# Reading a nanobody interface, mutation by mutation

The target is a KTSC domain-containing protein from Bradyrhizobium.

Target sequence: MSHAQMSQAYVIEVSDRTAGIVVSDNRGFCFFSSDRAFDGLDGGYFGSARAAERAVRALLQQRRPAS

Starting nanobody, numbered sequentially rather than by an antibody scheme: QVQLQESGGGLVQAGGSLRLSCAASGTVSNIVLSGWYRQAPGKQREWVAGISRGGRLNYADFVKGRFTISRDNAKNTVFLQMNSLKPEDTAVYYCNRYILRSGRAYEPWGKGTQVTVSS

Here is the predicted structure of the unmutated complex.
Amino acid sequence: MSHAQMSQAYVIEVSDRTAGIVVSDNRGFCFFSSDRAFDGLDGGYFGSARAAERAVRALLQQRRPAS
Amino acid sequence: QVQLQESGGGLVQAGGSLRLSCAASGTVSNIVLSGWYRQAPGKQREWVAGISRGGRLNYADFVKGRFTISRDNAKNTVFLQMNSLKPEDTAVYYCNRYILRSGRAYEPWGKGTQVTVSS
Repeated sequence: MSHAQMSQAYVIEVSDRTAGIVVSDNRGFCFFSSDRAFDGLDGGYFGSARAAERAVRALLQQRRPAS
Repeated sequence: QVQLQESGGGLVQAGGSLRLSCAASGTVSNIVLSGWYRQAPGKQREWVAGISRGGRLNYADFVKGRFTISRDNAKNTVFLQMNSLKPEDTAVYYCNRYILRSGRAYEPWGKGTQVTVSS
């Protein structure tokens, strides 16, 4: 356990890349981006941390270059 | 590593205003979200407002436009302007930061500042 107490936050990490956190409230899980690549999802609400993780992973896959 | 200090609480009559401040010192990098929470006696701590890395503002439903979160990046300080205060807003108000470093999150908290709203 780190010296900071975690409350309602969960780290979102995909493909060894940290994308941000989700914070739960009575409306669901709100994503906050830590990397510009994921800013398009910033402030979005999801039904679970896994749903946010799937959206982050899908965004990464959309950025695959043809070359 | 990050130390937070709230100020600006006090006693105010219903309908009044207060401005809370939360100054951060120490290593103040990699902050993803800065937030305000509150806890009234006998209740669970509840989220009030947040400001993201990019400046996006979020508020709990009970705020209903009465509170405004803002920040001054040069001073590493986050503010909560509280207007139209109600007795139901009486609580200890805490600030925090969500910090991501090396894939780990930690969540420093301030000591809290008392807000008391009399009827």

All structures and outcomes here are computed predictions, not measurements.

## Design 1: p.Val32Tyr

Problem: Val32, in the nanobody's CDR1, rests against the target's Ile21, Phe32 and Ser34. Is the p.Val32Tyr variant predicted to be the better binder here?

Solution: No, it is predicted to be far worse, and the starting nanobody remains the current lead. No reliable binding arrangement emerges, so there are no new contacts to read. Tyrosine's ring is probably too bulky for a spot that suits compact valine.

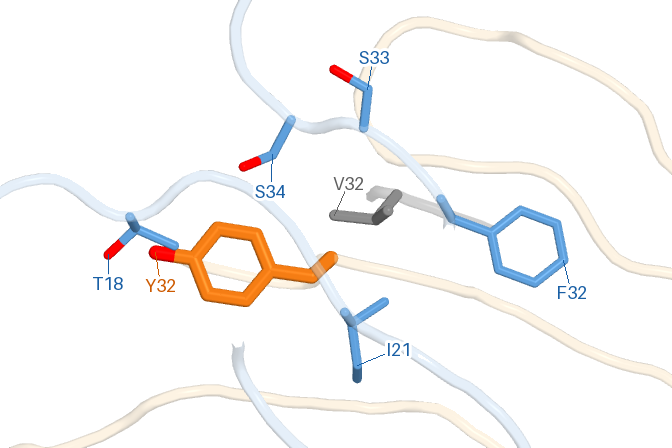
The p.Val32Tyr mutation, with the old side chain in gray, the new one in orange, and target residues including Ile21, Phe32 and Ser34 in blue. The close-ups each come from a single predicted structure, whose polar contacts are dashed; only those that persist from model to model count as bonds in the text.

## Design 2: p.Arg53Glu

Problem: Arg53 in CDR2 forms a salt bridge with target Asp39, hydrogen-bonds to the backbone of target Ser33 and touches the adjacent Ser34. Is predicted binding lower or higher after p.Arg53Glu?

Solution: Lower, so Arg53 stays. Glu53 finds no lasting partner, the nanobody shifts, and its Arg56 meets target Phe32. The likely cause is the loss of arginine's polar bonds, perhaps compounded by placing an acid near target Asp39.

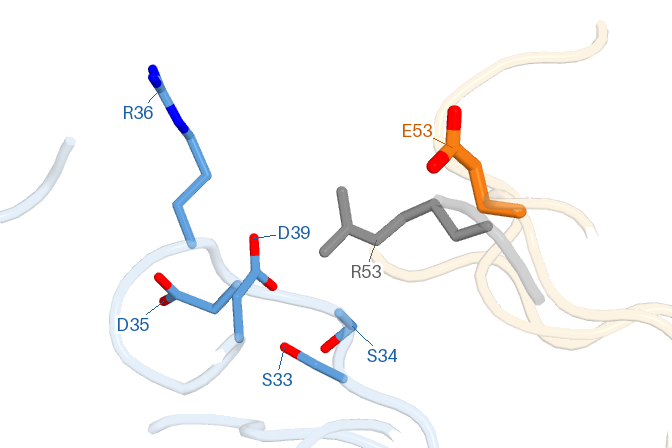
The p.Arg53Glu mutation beside target Ser33, Ser34 and Asp39.

## Design 3: p.Val32Gly

Problem: The p.Val32Gly mutation removes the CDR1 side chain that meets target Ile21, Phe32 and Ser34. How would you rate its effect on binding?

Solution: Very harmful, by prediction, and it is dropped. The nanobody cannot be placed on the target with confidence. Glycine presumably leaves the hydrophobic patch unfilled and may also loosen the loop. Together with tyrosine, it suggests a narrow size preference.

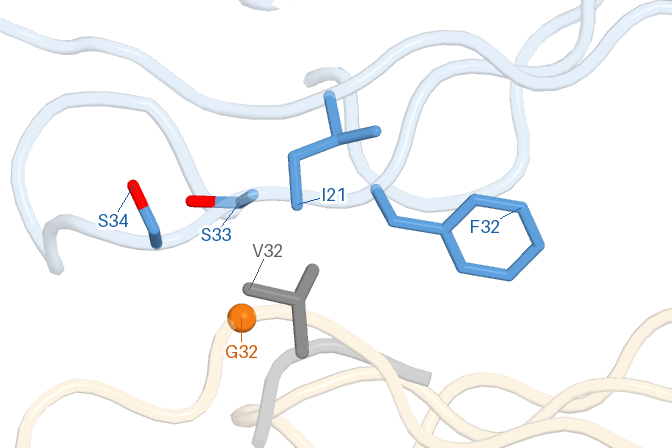
The p.Val32Gly mutation with target Ile21, Phe32, Ser33 and Ser34.

## Design 4: p.Glu107Asp

Problem: Glu107 in CDR3 lies against target Ser7. Might p.Glu107Asp, which keeps the charge on a shorter side chain, make this a weaker binder?

Solution: Not weaker, just about equivalent in the prediction, so the current lead stands. Asp107 has no persistent contact with the target, which suggests that reaching Ser7 from here is worth little.

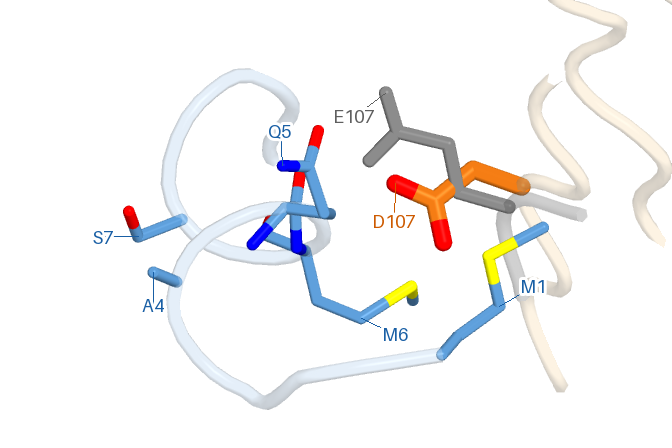
The p.Glu107Asp mutation near target Gln5, Met6 and Ser7.

## Design 5: p.Arg104Tyr

Problem: Arg104 in CDR3 has no regular partner on the target. Is the p.Arg104Tyr variant predicted to bind better?

Solution: No, it is predicted to be comparable and is not kept. Tyr104 only grazes target Val11. Elsewhere, nanobody Arg56 gains a hydrogen bond to the backbone of target Asp42, while nanobody Leu100 leaves target Gly20 and Ile21. These gains and losses may cancel.

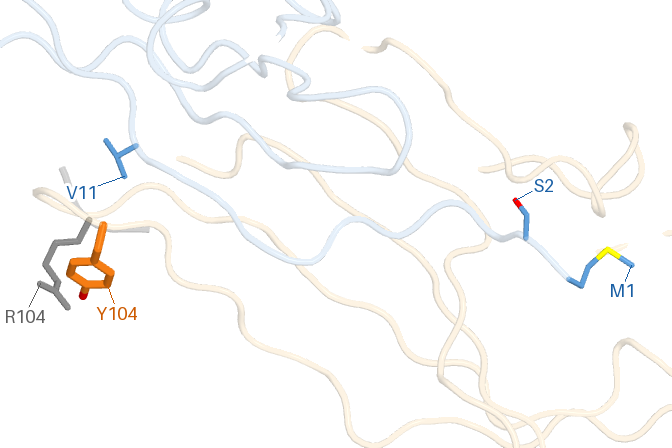
The p.Arg104Tyr mutation with target Met1, Ser2 and Val11.

## Design 6: p.Glu107Gln

Problem: The p.Glu107Gln mutation neutralizes the CDR3 side chain that touches target Ser7 while preserving its length. Is predicted binding lower or higher afterward?

Solution: Neither; it is essentially the same, and Glu107 remains. Gln107 just brushes target Ser7. Read alongside aspartate, this implies that neither charge nor exact length matters much here.

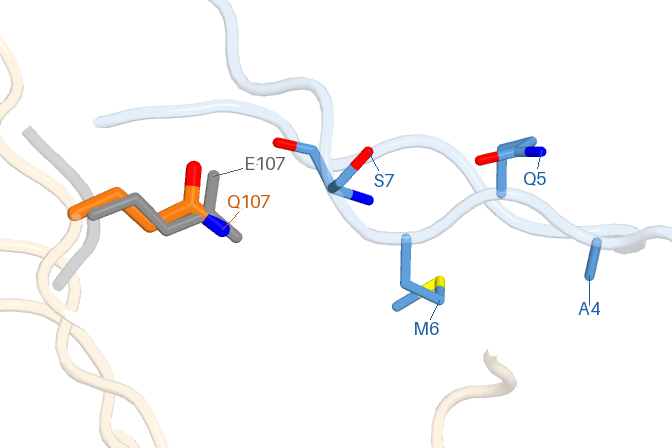
The p.Glu107Gln mutation alongside target Ala4 through Ser7.

## Design 7: p.Tyr106Asn

Problem: Tyr106 in CDR3 makes no sustained contact with the target. How would you rate p.Tyr106Asn as a change to binding?

Solution: Neutral, according to the prediction, so the current lead is unchanged. Asn106 does not engage the target either. The aromatic ring appears dispensable, a reminder that belonging to a CDR does not guarantee a role at the interface.

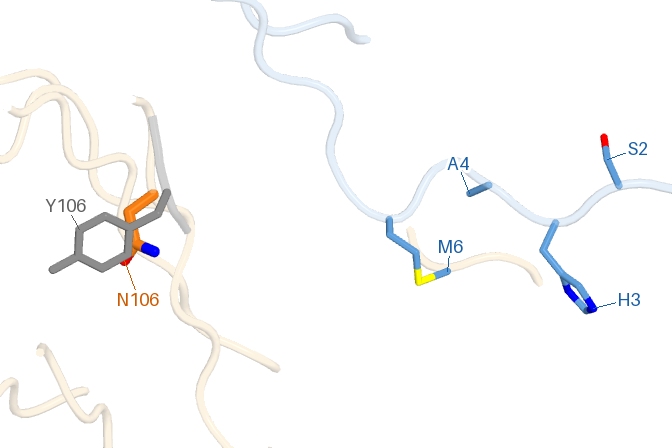
The p.Tyr106Asn mutation with target Ser2, His3, Ala4 and Met6.

## Design 8: p.Gly54Ile

Problem: Gly54 follows Arg53 in CDR2 and has no consistent target contact. Could you tell whether p.Gly54Ile makes this a weaker binder?

Solution: Not weaker; it is predicted to be stronger, in fact, and becomes the current lead. Ile54 settles against target Asp42. Isoleucine cannot pair with that charge, so the benefit probably comes from added surface contact. Replacing flexible glycine may also steady the loop.

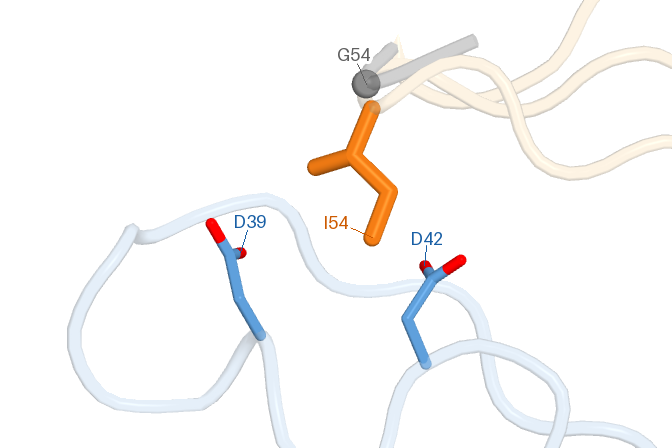
The p.Gly54Ile mutation beside target Asp39 and Asp42.

## Design 9: p.Leu100His

Problem: In the current lead, Leu100 of CDR3 covers target Val11, Thr18 and Gly20. Is the p.Leu100His variant predicted to be the better binder?

Solution: No, it is predicted to be worse, and Leu100 stays. His100 holds on to target Thr18 but loses Val11 and Gly20. A flat, polar ring likely fits this largely nonpolar strand surface less well than a branched hydrocarbon does.

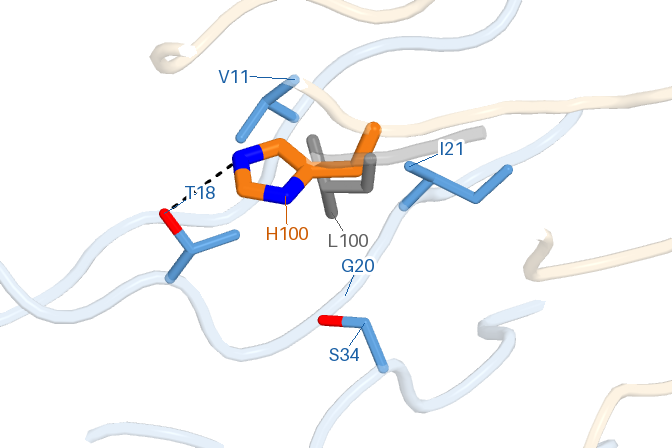
The p.Leu100His mutation with target Val11, Thr18 and Gly20.

## Design 10: p.Val32Ile

Problem: The p.Val32Ile mutation adds a carbon to the CDR1 side chain lying on target Ile21, Phe32 and Ser34. Does predicted binding end up lower or higher?

Solution: Neither; it stays about level, and valine is retained. Ile32 still meets target Ile21 and Ser34, though no longer Phe32. Unlike tyrosine and glycine, isoleucine is close to valine in size and branching, which probably explains why it is tolerated.

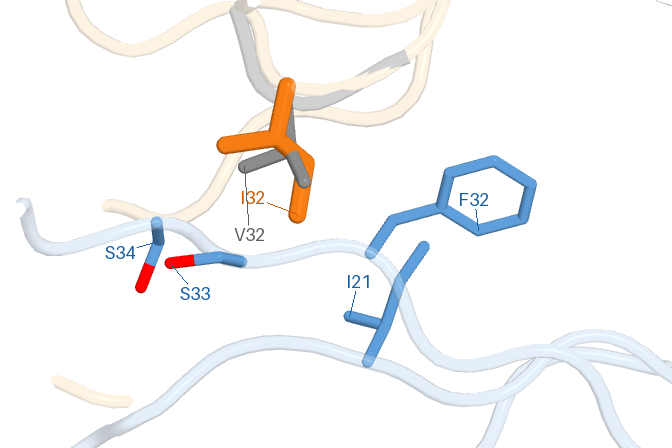
The p.Val32Ile mutation next to target Ile21, Phe32 and Ser34.

## Design 11: p.Leu100Asp

Problem: The p.Leu100Asp mutation puts an acid where CDR3 contacts target Val11, Thr18 and Gly20. How would you rate it?

Solution: Harmful to predicted binding, so it is discarded. Asp100 reaches only target Thr18. Nanobody Arg53 gains contact with target Asp35, including a hydrogen bond to its backbone, but this does not make up the difference. As with histidine, lost hydrophobic contact is the likely cost.

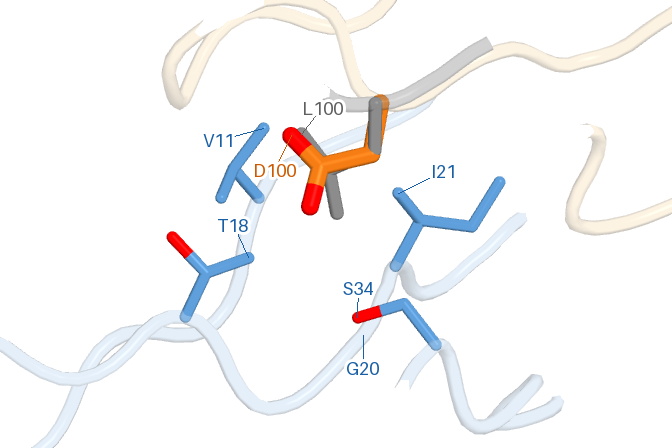
The p.Leu100Asp mutation among target Val11, Thr18, Gly20 and Ile21.

## Design 12: p.Tyr98Asp

Problem: Tyr98 in CDR3 leans on target Ala9 and Ile21 in the current lead. Might p.Tyr98Asp make the nanobody a weaker binder?

Solution: Yes, a weaker binder is predicted, and Tyr98 is kept. Asp98 still touches target Ile21 but loses Ala9. A broad ring can span these nonpolar side chains, whereas a short acid probably covers too little and is costly to shield from water.

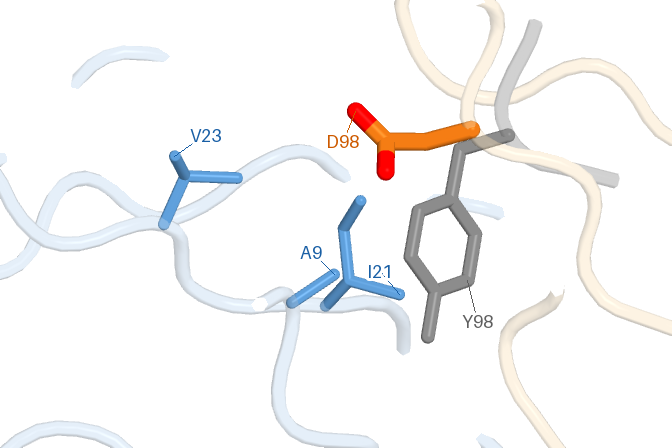
The p.Tyr98Asp mutation with target Ala9, Ile21 and Val23.

## Design 13: p.Gly103Arg

Problem: Gly103 in CDR3 makes only faint contact with target Val11 and Thr18. Is the p.Gly103Arg variant predicted to bind better?

Solution: No, predicted binding is comparable, and the current lead holds. Arg103 lies against target Glu13 and forms a salt bridge with it, so the contacts alone do not explain the lack of gain. Perhaps the costs of displacing water and immobilizing a long side chain offset the attraction.

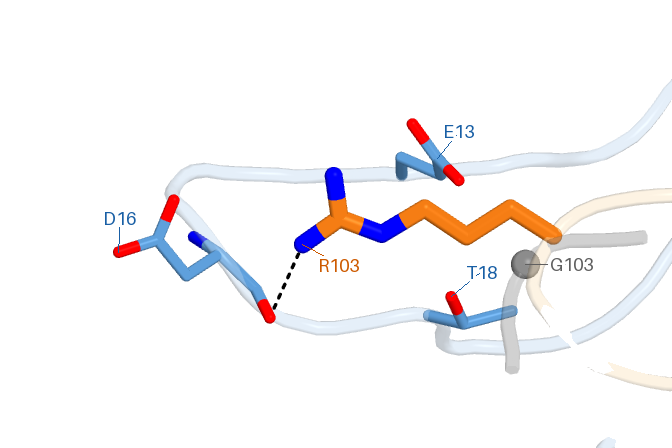
The p.Gly103Arg mutation near target Glu13, Asp16 and Thr18.

## Design 14: p.Arg53Thr

Problem: Arg53 in CDR2 still pairs with target Asp39 and hydrogen-bonds to the backbone of target Ser33. Is predicted binding lower or higher after p.Arg53Thr?

Solution: Lower, so arginine stays. Thr53 has no stable hold on the target. Since neutral threonine and acidic glutamate both fare worse, charge repulsion is unlikely to be the whole story. Arginine's reach and bonding seem valuable in themselves.

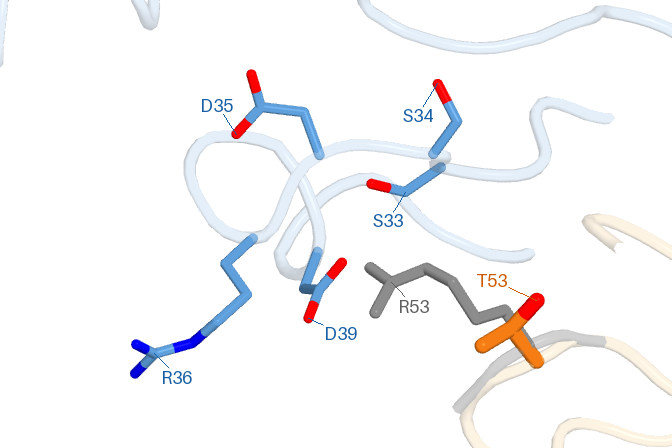
The p.Arg53Thr mutation with target Ser33 through Arg36, and Asp39.

## Design 15: p.Arg56Thr

Problem: In the current lead, Arg56 of CDR2 rests on target Asp42, forming a salt bridge with its side chain and a hydrogen bond to its backbone. How would you rate p.Arg56Thr?

Solution: Beneficial, by prediction, and Thr56 joins Ile54 in the current lead. Thr56 hydrogen-bonds to target Asp42, and the salt bridge is gone. The contacts do not obviously account for the gain. One possibility is that a short hydroxyl side chain serves this aspartate with less crowding and less loss of motion than arginine.

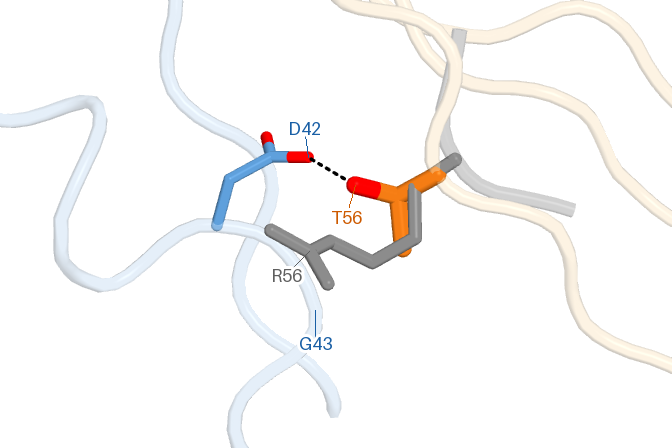
The p.Arg56Thr mutation beside target Asp42 and Gly43.

## Design 16: p.Leu100Ile

Problem: Leu100 in CDR3 sits over target Val11, Thr18 and Gly20. Would you say that p.Leu100Ile, which moves the side chain's branch point, makes a weaker binder?

Solution: Not weaker, just roughly equivalent as modelled, so leucine remains. Ile100 keeps target Thr18 and Gly20 and trades Val11 for Ile21. Set against histidine and aspartate, this suggests that hydrophobic bulk matters more here than precise shape.

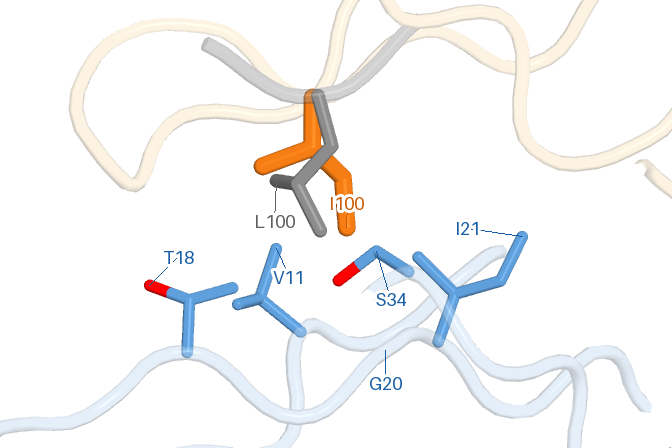
The p.Leu100Ile mutation with target Val11, Thr18, Gly20 and Ile21.

## Design 17: p.Ala105Leu

Problem: Ala105 in CDR3 skims target Val11. Is the p.Ala105Leu variant predicted to be the better binder here?

Solution: Yes, it is predicted to be better and becomes the current lead. Leu105 reaches target Ala9, and the nanobody's framework Gln44 comes into contact with target Met6. The longer side chain probably extends the hydrophobic patch that nanobody Tyr98 already helps to form.

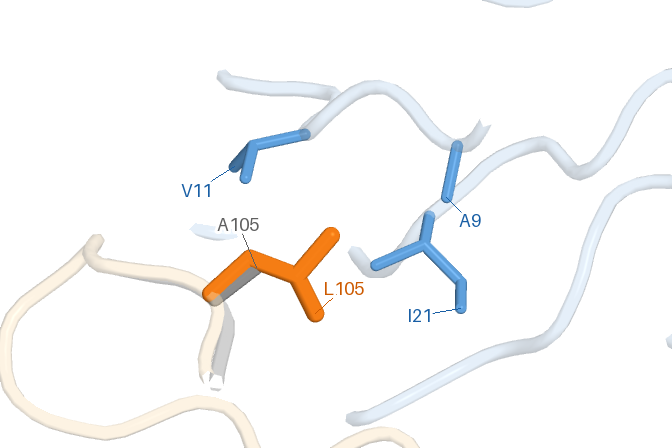
The p.Ala105Leu mutation alongside target Ala9, Val11 and Ile21.

## The resulting nanobody

The best design overall is p.Gly54Ile + p.Arg56Thr + p.Ala105Leu. It is predicted to bind far better than the starting nanobody, and its interface is modelled with confidence.

Final sequence: QVQLQESGGGLVQAGGSLRLSCAASGTVSNIVLSGWYRQAPGKQREWVAGISRIGTLNYADFVKGRFTISRDNAKNTVFLQMNSLKPEDTAVYYCNRYILRSGRLYEPWGKGTQVTVSS

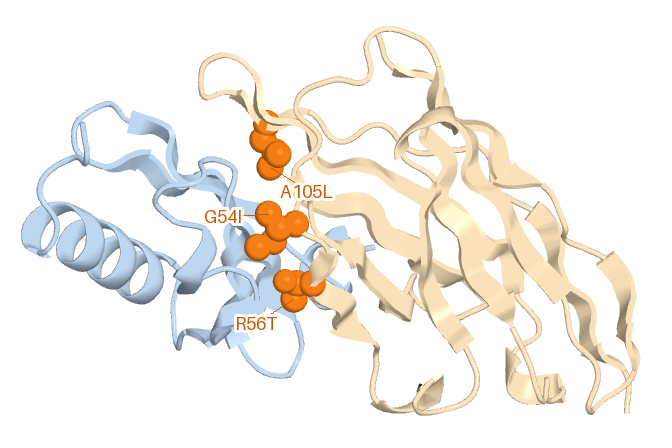
The whole final complex, with the target in pale blue, the nanobody in pale orange, and the side chains of p.Gly54Ile + p.Arg56Thr + p.Ala105Leu as orange spheres.

## What this target wants from a binder

The predictions favor hydrophobic cover over the target's strands. Nanobody position 32, facing target Ile21 and Phe32, is the most sensitive site tested and suits valine or isoleucine. In CDR3, they favor Tyr98 across target Ala9, Ile21 and Val23, leucine or isoleucine at 100 over target Thr18 and Gly20, and Leu105 against target Ala9.

In CDR2, they favor Arg53 for target Asp39 and the Ser33 backbone, with Ile54 adding contact at target Asp42 and Thr56 hydrogen-bonding to it. The final model also has nanobody Leu33 and Ser52 on target Phe32, nanobody Tyr37 at target Ser7, and nanobody Tyr59 and Asp61 at target Arg27, though no mutation tests their importance.

The mutations tried at nanobody positions 103, 104, 106 and 107 make little predicted difference, even when one adds a salt bridge. The choices to avoid, on these predictions, are glycine or a large ring at 32, a short acid at 98, polar or charged side chains at 100, and the loss of arginine at 53.